Fitting a nanobody to a histidine-containing phosphotransfer protein

The target, a histidine-containing phosphotransfer protein from Moraceae, presents a mostly helical site where acidic side chains lie among aromatic rings and a few basic groups. A binder must cover the oily patches without stranding the charges, which give up water when buried.

Target: MEPNSTDPLREQLAIMRNSLLDEKMLDIHFRLLETLELENKEKPNFVEDTMNMYFESSAEKIAIFEDALENPPSDFSDLKRHIYQFKGSSGSVGAIKVMNEVVRLIECIDKGDIEGAKIVVQHIKKERDTLEGRLEPYFQVSFRSNYQKSIFDSLY

Starting nanobody: EVQLVESGGGLVQTGGSLRLSCTASGSLSIFSRMGWYRQVPGTQYELVAGISSRGYTNYEDSVKGRFTISRDNAKNTLYLQMNSLKPEDTGMYYCAGIEPFQGDPSWGQGTQVTVSS

This is the structural model for those sequences.
């Protein structure tokens, strides 16, 4: 194993990630994703791929929430299942600000506060979109670091 | 299995322009990232330009301002517009696509670009 802690791109990635951790945009679960990527050379884009899957899934969940709140069902059990699934996925990738808003959504649904729930869904959208935008520069640097090396390895 | 086929290479004089195309046999949406690489035979491959599934681009320093990567998802085609070409741009140009959670990129067969003085 040859750790490359003096690689300027890896140092830049650490600075960017630590900034996101300090701002509470991400938590330690994101660091676990980074560790898994480093341990699995066959999936050099694991963090980006996992986060893209999370963002795609989160967009689908938000659409479900918006539709249900505009056409409230008589039984919220199916909506709550989707909300808990989203809480779980947000937690597993370290999207802590999104997860915290999802907890507030659960509270609104439990109280029957539909208008409050609509407001919280918009906060969820904003936090999700902000995180996606903040991670894009990180992924640009990560891609440069990984694929310069990966292409050379595949040629040998 | 999605296949990538490059076209648009050729012989061009210094200062000229070329537009490379990379047509996929399926949807470009399966790729999390796509890019153009180039190689002079016997040397290392160089990432020239990349584009993410969200449209963010990156460029090798020597081509910034001269080359533009873009894609047309409706035509399943990736483009590289190359302007103000220089002899050092000569090489074999390859289109590459990276699927989520895959280790190896999908590669085309390449198209030759030759820039004469």
């Amino acid at each position: 194993m040859e750790p490359n802690s003096t690689d300027p791109l890896r140092e830049q990635l650490a600075i960017m990630r630590n900034s996101l951790l300090d701002e509470k945009m991400l938590d330690i679960h994101f660091r676990l994703l980074e560790t898994l990527e480093l341990e699995n050379k066959e999936k050099p884009n694991f963090v980006e791929d996992t986060m893209n899957m999370y963002f795609e899934s989160s967009a689908e969940k938000i659409a479900i929430f918006e539709d249900a709140l505009e056409n409230p069902p008589s039984d919220f059990s199916d909506l709550k299942r989707h909300i808990y699934q989203f809480k779980g996925s947000s937690g597993s990738v370290g999207a802590i600000k999104v997860m915290n808003e999802v907890v507030r959504l659960i509270e609104c649904i439990d109280k029957g506060d539909i208008e409050g729930a609509k407001i919280v869904v918009q906060h969820i959208k904003k936090e999700r979109d902000t995180l996606e935008g903040r991670l894009e520069p990180y992924f640009q640097v990560s891609f440069r670091s990984n694929y310069q090396k990966s292409i050379f390895d595949s040629l040998y | 299995e999605v296949q990538l086929v490059e076209s648009g290479g050729g012989l061009v004089q210094t200062g000229g322009s070329l537009r490379l195309s990379c047509t996929a046999s399926g949807s470009l949406s399966i790729f999390s990232r796509m890019g153009w690489y180039r190689q002079v035979p016997g040397t290392q491959y160089e990432l020239v330009a990349g584009i993410s599934s969200r449209g963010y681009t990156n460029y090798e320093d020597s081509v910034k301002g001269r080359f533009t990567i873009s894609r047309d998802n409706a035509k399943n085609t990736l483009y590289l517009q190359m302007n103000s070409l220089k002899p050092e741009d000569t090489g074999m140009y390859y289109c590459a696509g990276i699927e989520p959670f895959q280790g190896d990129p999908s590669w085309g067969q390449g198209t030759q670009v030759t820039v004469s003085s």

The structures and binding effects here may be plausible, but all are computed and none measured. Numbering is sequential along each chain, with no antibody scheme. Mutations are always in the binder, and each design is compared with the reference, the best so far.

Does I98F favour binding or disfavour it? In CDR3, I98 rests against target Y147.

Prediction: Neither, it seems, and the reference stands. The ring reaches target F143 and I151 as well as Y147, but this wider contact brings no clear benefit.

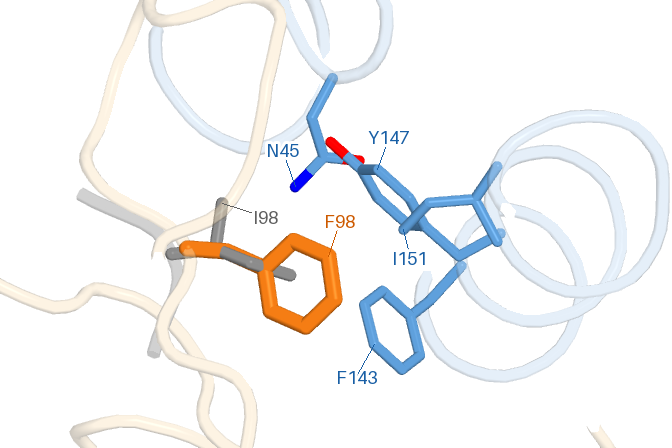
I98F beside target F143, Y147 and I151, with the old side chain gray, the new one orange and target residues blue. These views use one predicted model apiece and draw its polar contacts as dashes; the text goes by what most predictions agree on, which may be fewer bonds.

How would G50D change engagement with the target? G50, in CDR2, has no lasting contact.

Prediction: It strengthens engagement, and G50D joins the reference. The aspartate lies against target F143 and forms a salt bridge with R144, while the backbones of binder L47 and T57 gain hydrogen bonds to target R144 and Q140. Filling a gap near a positive charge probably helps.

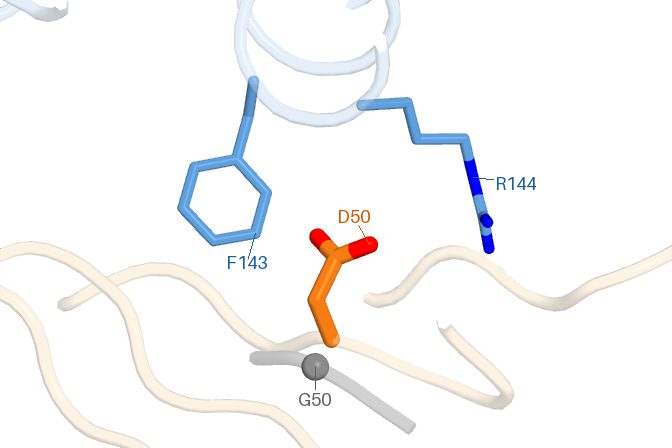
G50D with target F143 and R144.

Does D104G represent an improvement in binding? D104, in CDR3, makes no consistent contact with the target.

Prediction: No, a regression. Glycine makes none either, and binder Q102 loses its backbone hydrogen bond to target Y147, while binder P105 leaves target I151. Added flexibility may unsettle the loop.

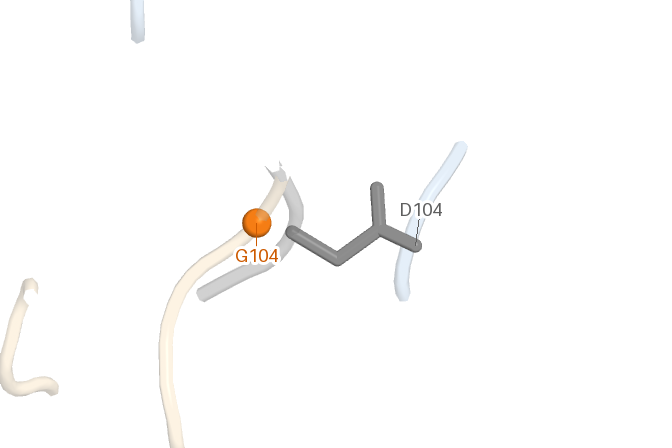
D104G, with no target residue near enough to draw.

Is the interaction likely to be reinforced by R33G, R54S and F101L together? R33 (CDR1) forms salt bridges with target E48 and E136, and R54 (CDR2) with E132 and E136. F101 (CDR3) nestles among target K43, F46, D49 and M53.

Prediction: No, likely severely undermined. The binder has no reliable placement. Removing charge pairs and an aromatic ring could each contribute, but their effects cannot be separated here.

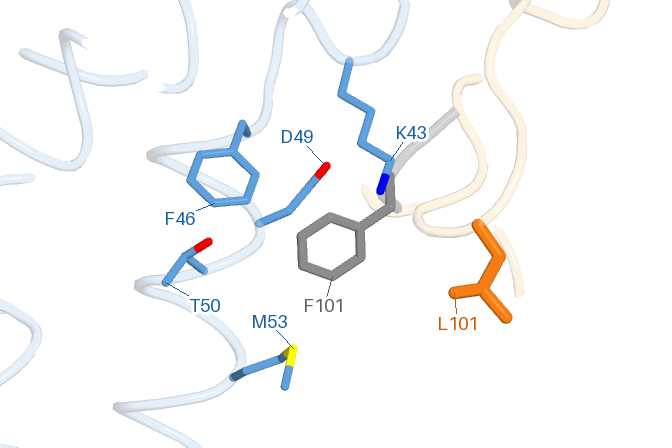
F101L laid onto the reference's pose, with target K43, F46, D49 and M53.

What would you expect from R54Y alone? Besides its salt bridges, R54 hydrogen-bonds to target N52.

Prediction: Expect much weaker binding, with no convincing pose. Tyrosine offers bulk and a hydroxyl, but the target's glutamates probably need the positive charge.

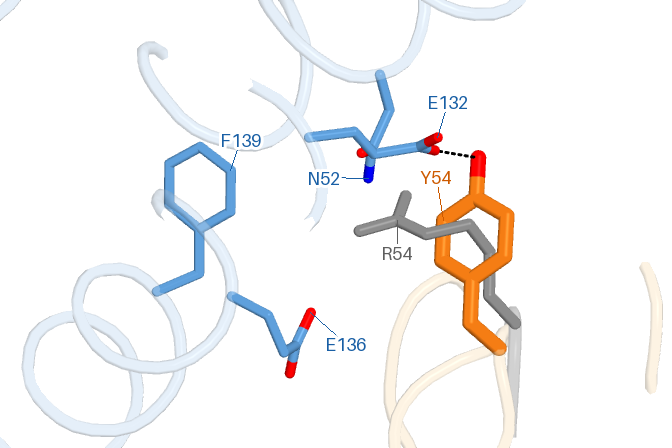
R54Y with target N52, E132 and E136.

Does the binder bind better with P100I? P100, in CDR3, leans on target D49.

Prediction: Yes, better, and P100I is carried forward. Isoleucine touches the same residue, but binder S32 and S53 gain hydrogen bonds to target N45 and N52, while binder L47 loses hold of target F143 and R144. Removing proline's backbone constraint may let the loops settle differently.

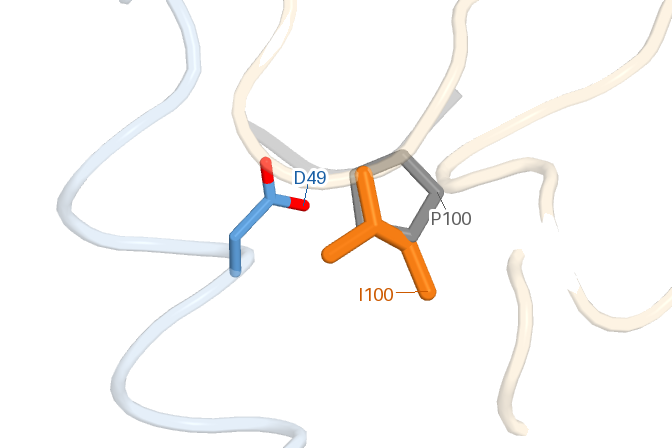
P100I with target D49.

Do S32D, I100V and F101Y together favour binding or disfavour it? S32, in CDR1, hydrogen-bonds to target N45 and D49. I100 touches D49, and F101 sits by target F46 and M53.

Prediction: They strongly disfavour it, leaving no dependable pose. An aspartate beside target D49 could be repelled, and tyrosine's hydroxyl may fit poorly, but no mutation can be singled out.

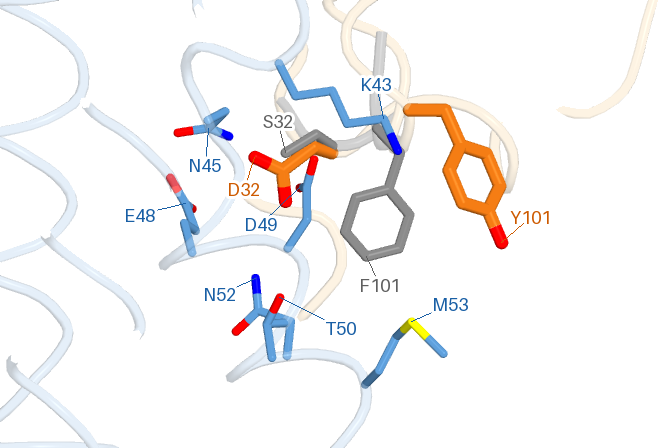
F101Y and S32D laid onto the reference's pose, with target N45, D49 and M53.

How would I30T, I98S and I100R change engagement? I30, in CDR1, has no regular target partner, I98 lies against target F143 and Y147, and I100 against D49.

Prediction: They strengthen engagement, and all three enter the reference. R100 keeps the D49 contact and adds a salt bridge to target E56. T30 stays clear of the target, S98 only grazes it, and binder L47 returns to target F143 and R144. The new charge pair is a plausible contributor, though the mutations arrive together.

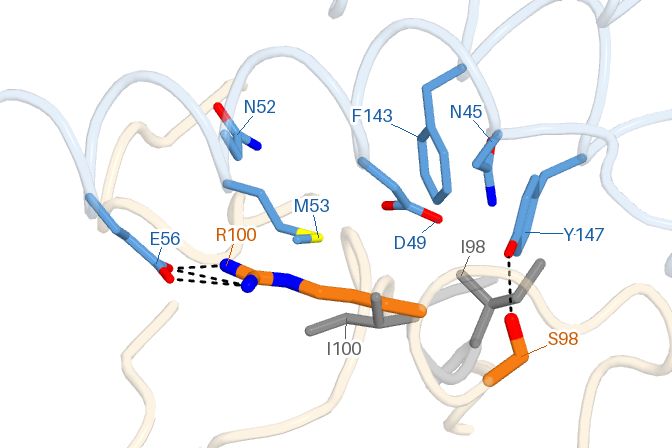
I100R and I98S with target D49, E56, F143 and Y147.

Does R100Y represent an improvement? R100 touches target D49 and pairs with E56.

Prediction: No, a regression. Tyrosine retains the D49 contact but loses the salt bridge, and new framework contacts do not compensate. This suggests that positive charge is useful here.

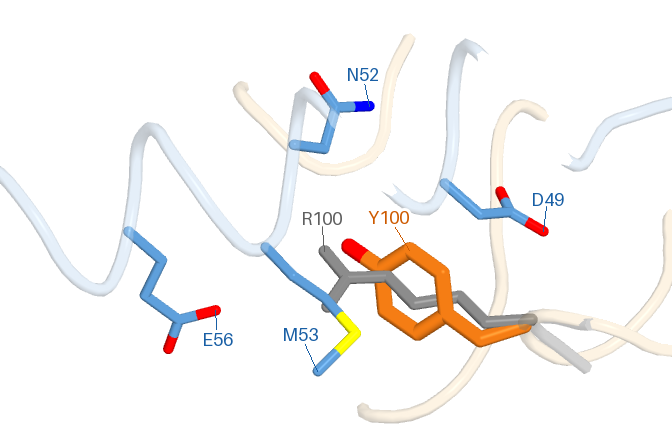
R100Y with target D49 and E56.

Is the interaction likely to be reinforced by Y56W, F101Y and Q102F? Y56 (CDR2) covers target E132 and E136, F101 lies among target F46, D49, T50 and M53, and Q102 (CDR3) skims the target's E42 to P44 loop.

Prediction: No, likely undermined. W56 adds a hydrogen bond to target E132, but neither Y101 nor F102 holds a contact, and binder R100 parts from target E56. Disengagement of CDR3 probably outweighs any gain, whichever mutation causes it.

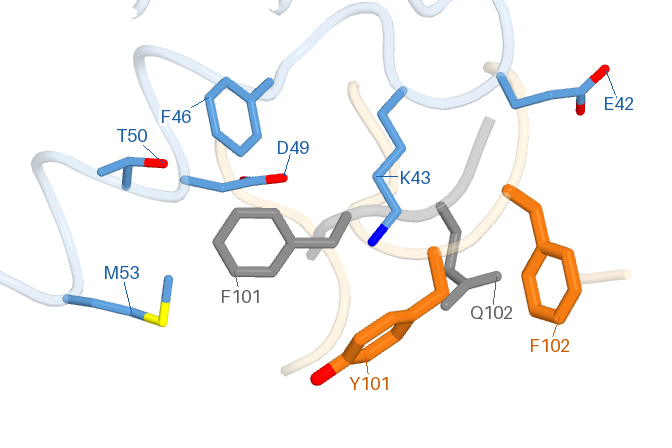
F101Y and Q102F with target E42, K43, F46 and M53.

What would you expect from D50G, S98V and R100I together? D50 now rests on target F143, S98 brushes target N45 and Y147, and R100 pairs with target E56.

Prediction: Expect far weaker binding. The pose shifts, G50 and V98 scarcely reach the target, and I100 keeps only D49. Binder R33 also loses its salt bridge to target E136. Undoing earlier changes at 50 and 100 may be responsible, though valine could contribute.

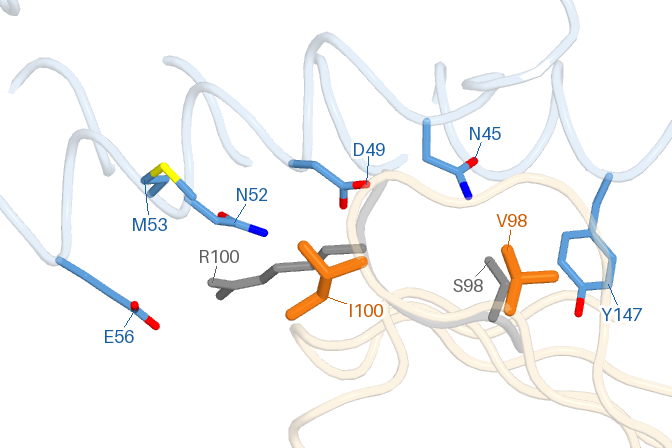
R100I and S98V with target N45, D49, E56 and Y147.

Does the binder bind better with Q102K? Q102 only lightly touches target E42, K43 and P44.

Prediction: No, about the same, so Q102 stays. Lysine grazes E42 and P44 without forming a salt bridge. A nearby opposite charge apparently adds little unless the two pair up.

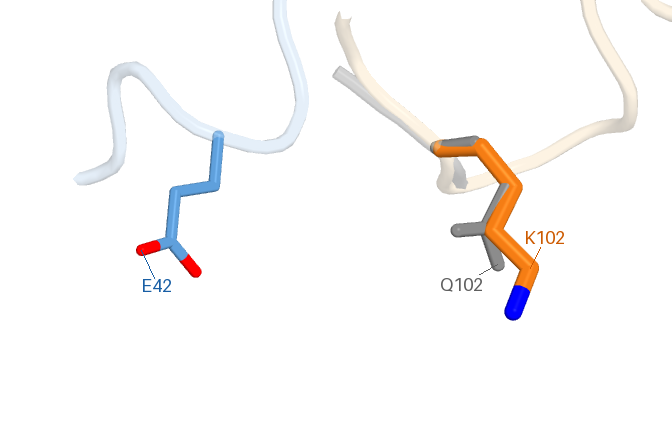
Q102K with target E42.

Does S52T favour binding or disfavour it? S52, in CDR2, makes glancing contact with target E48 and E136.

Prediction: It strongly disfavours it. Threonine still brushes E136, but binder R33 no longer lies against target E48, and binder L47 leaves target F143 and R144. The extra methyl may crowd its neighbours, though the contacts hardly explain so large an effect.

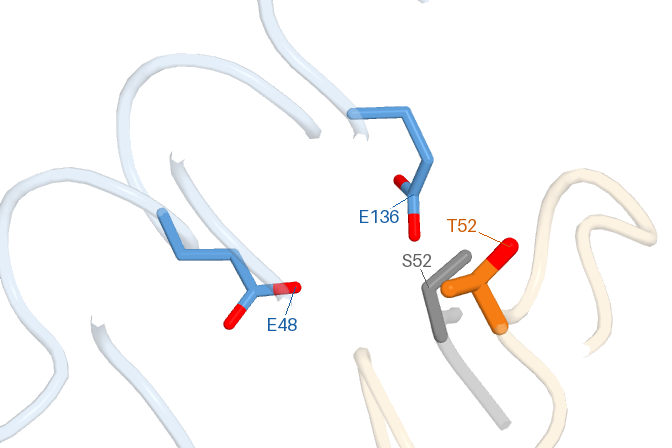
S52T with target E48 and E136.

How would R33Q change engagement? R33 bridges target E48 and E136 and lies along F139 and F143.

Prediction: It greatly weakens engagement, and no trustworthy pose emerges. Glutamine is shorter and neutral, so it probably cannot satisfy these glutamates.

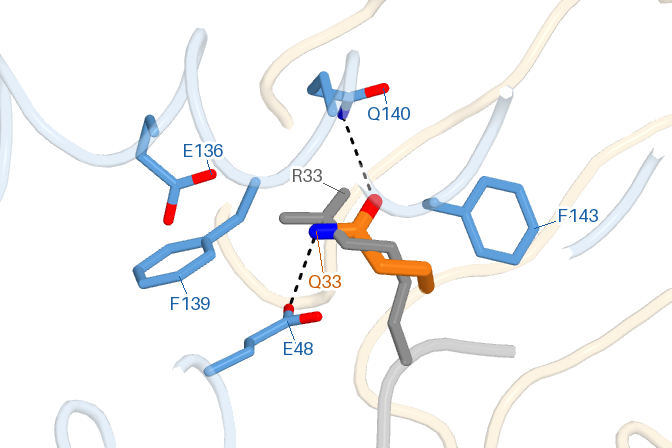
R33Q with target E48, E136, F139 and F143.

Does S32F represent an improvement? S32 hydrogen-bonds to target D49.

Prediction: No, a large regression, with the binder's position left uncertain. Phenylalanine cannot make that bond and is probably too bulky for this polar spot.

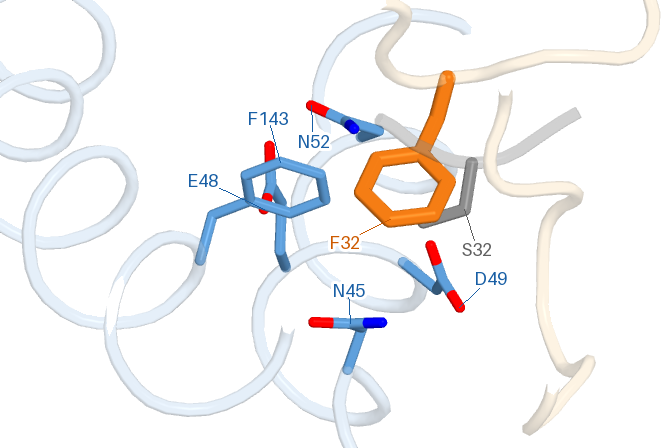
S32F with target N45, E48, D49 and N52.

The best design overall carries I30T, G50D, I98S and P100R. Its modelled interface is confident, and it is predicted to bind far better than the start.

Final nanobody: EVQLVESGGGLVQTGGSLRLSCTASGSLSTFSRMGWYRQVPGTQYELVADISSRGYTNYEDSVKGRFTISRDNAKNTLYLQMNSLKPEDTGMYYCAGSERFQGDPSWGQGTQVTVSS

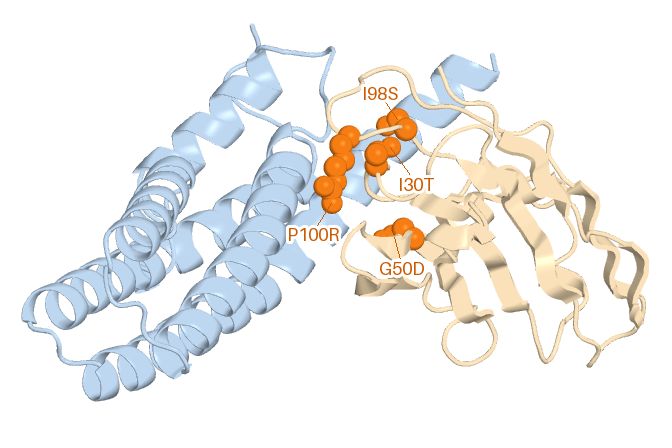
The final complex, with the target pale blue, the binder pale orange and the side chains that differ from the start as orange spheres.

The predictions favour a binder that meets this target's glutamates with arginines: R33 for target E48 and E136, R54 for E132, and R100 for E56. They also favour small polar serines at binder positions 32 and 52, and aspartate over glycine at 50, beside target F143. Binder F101 supplies an oily ring against target F46 and M53 and seems worth keeping, although it is never mutated alone.

The predictions argue against neutral replacements for those arginines, extra bulk at 32 or 52, and glycine at 104. A larger ring contact at 98 or a positive charge at 102 brings no clear predicted gain.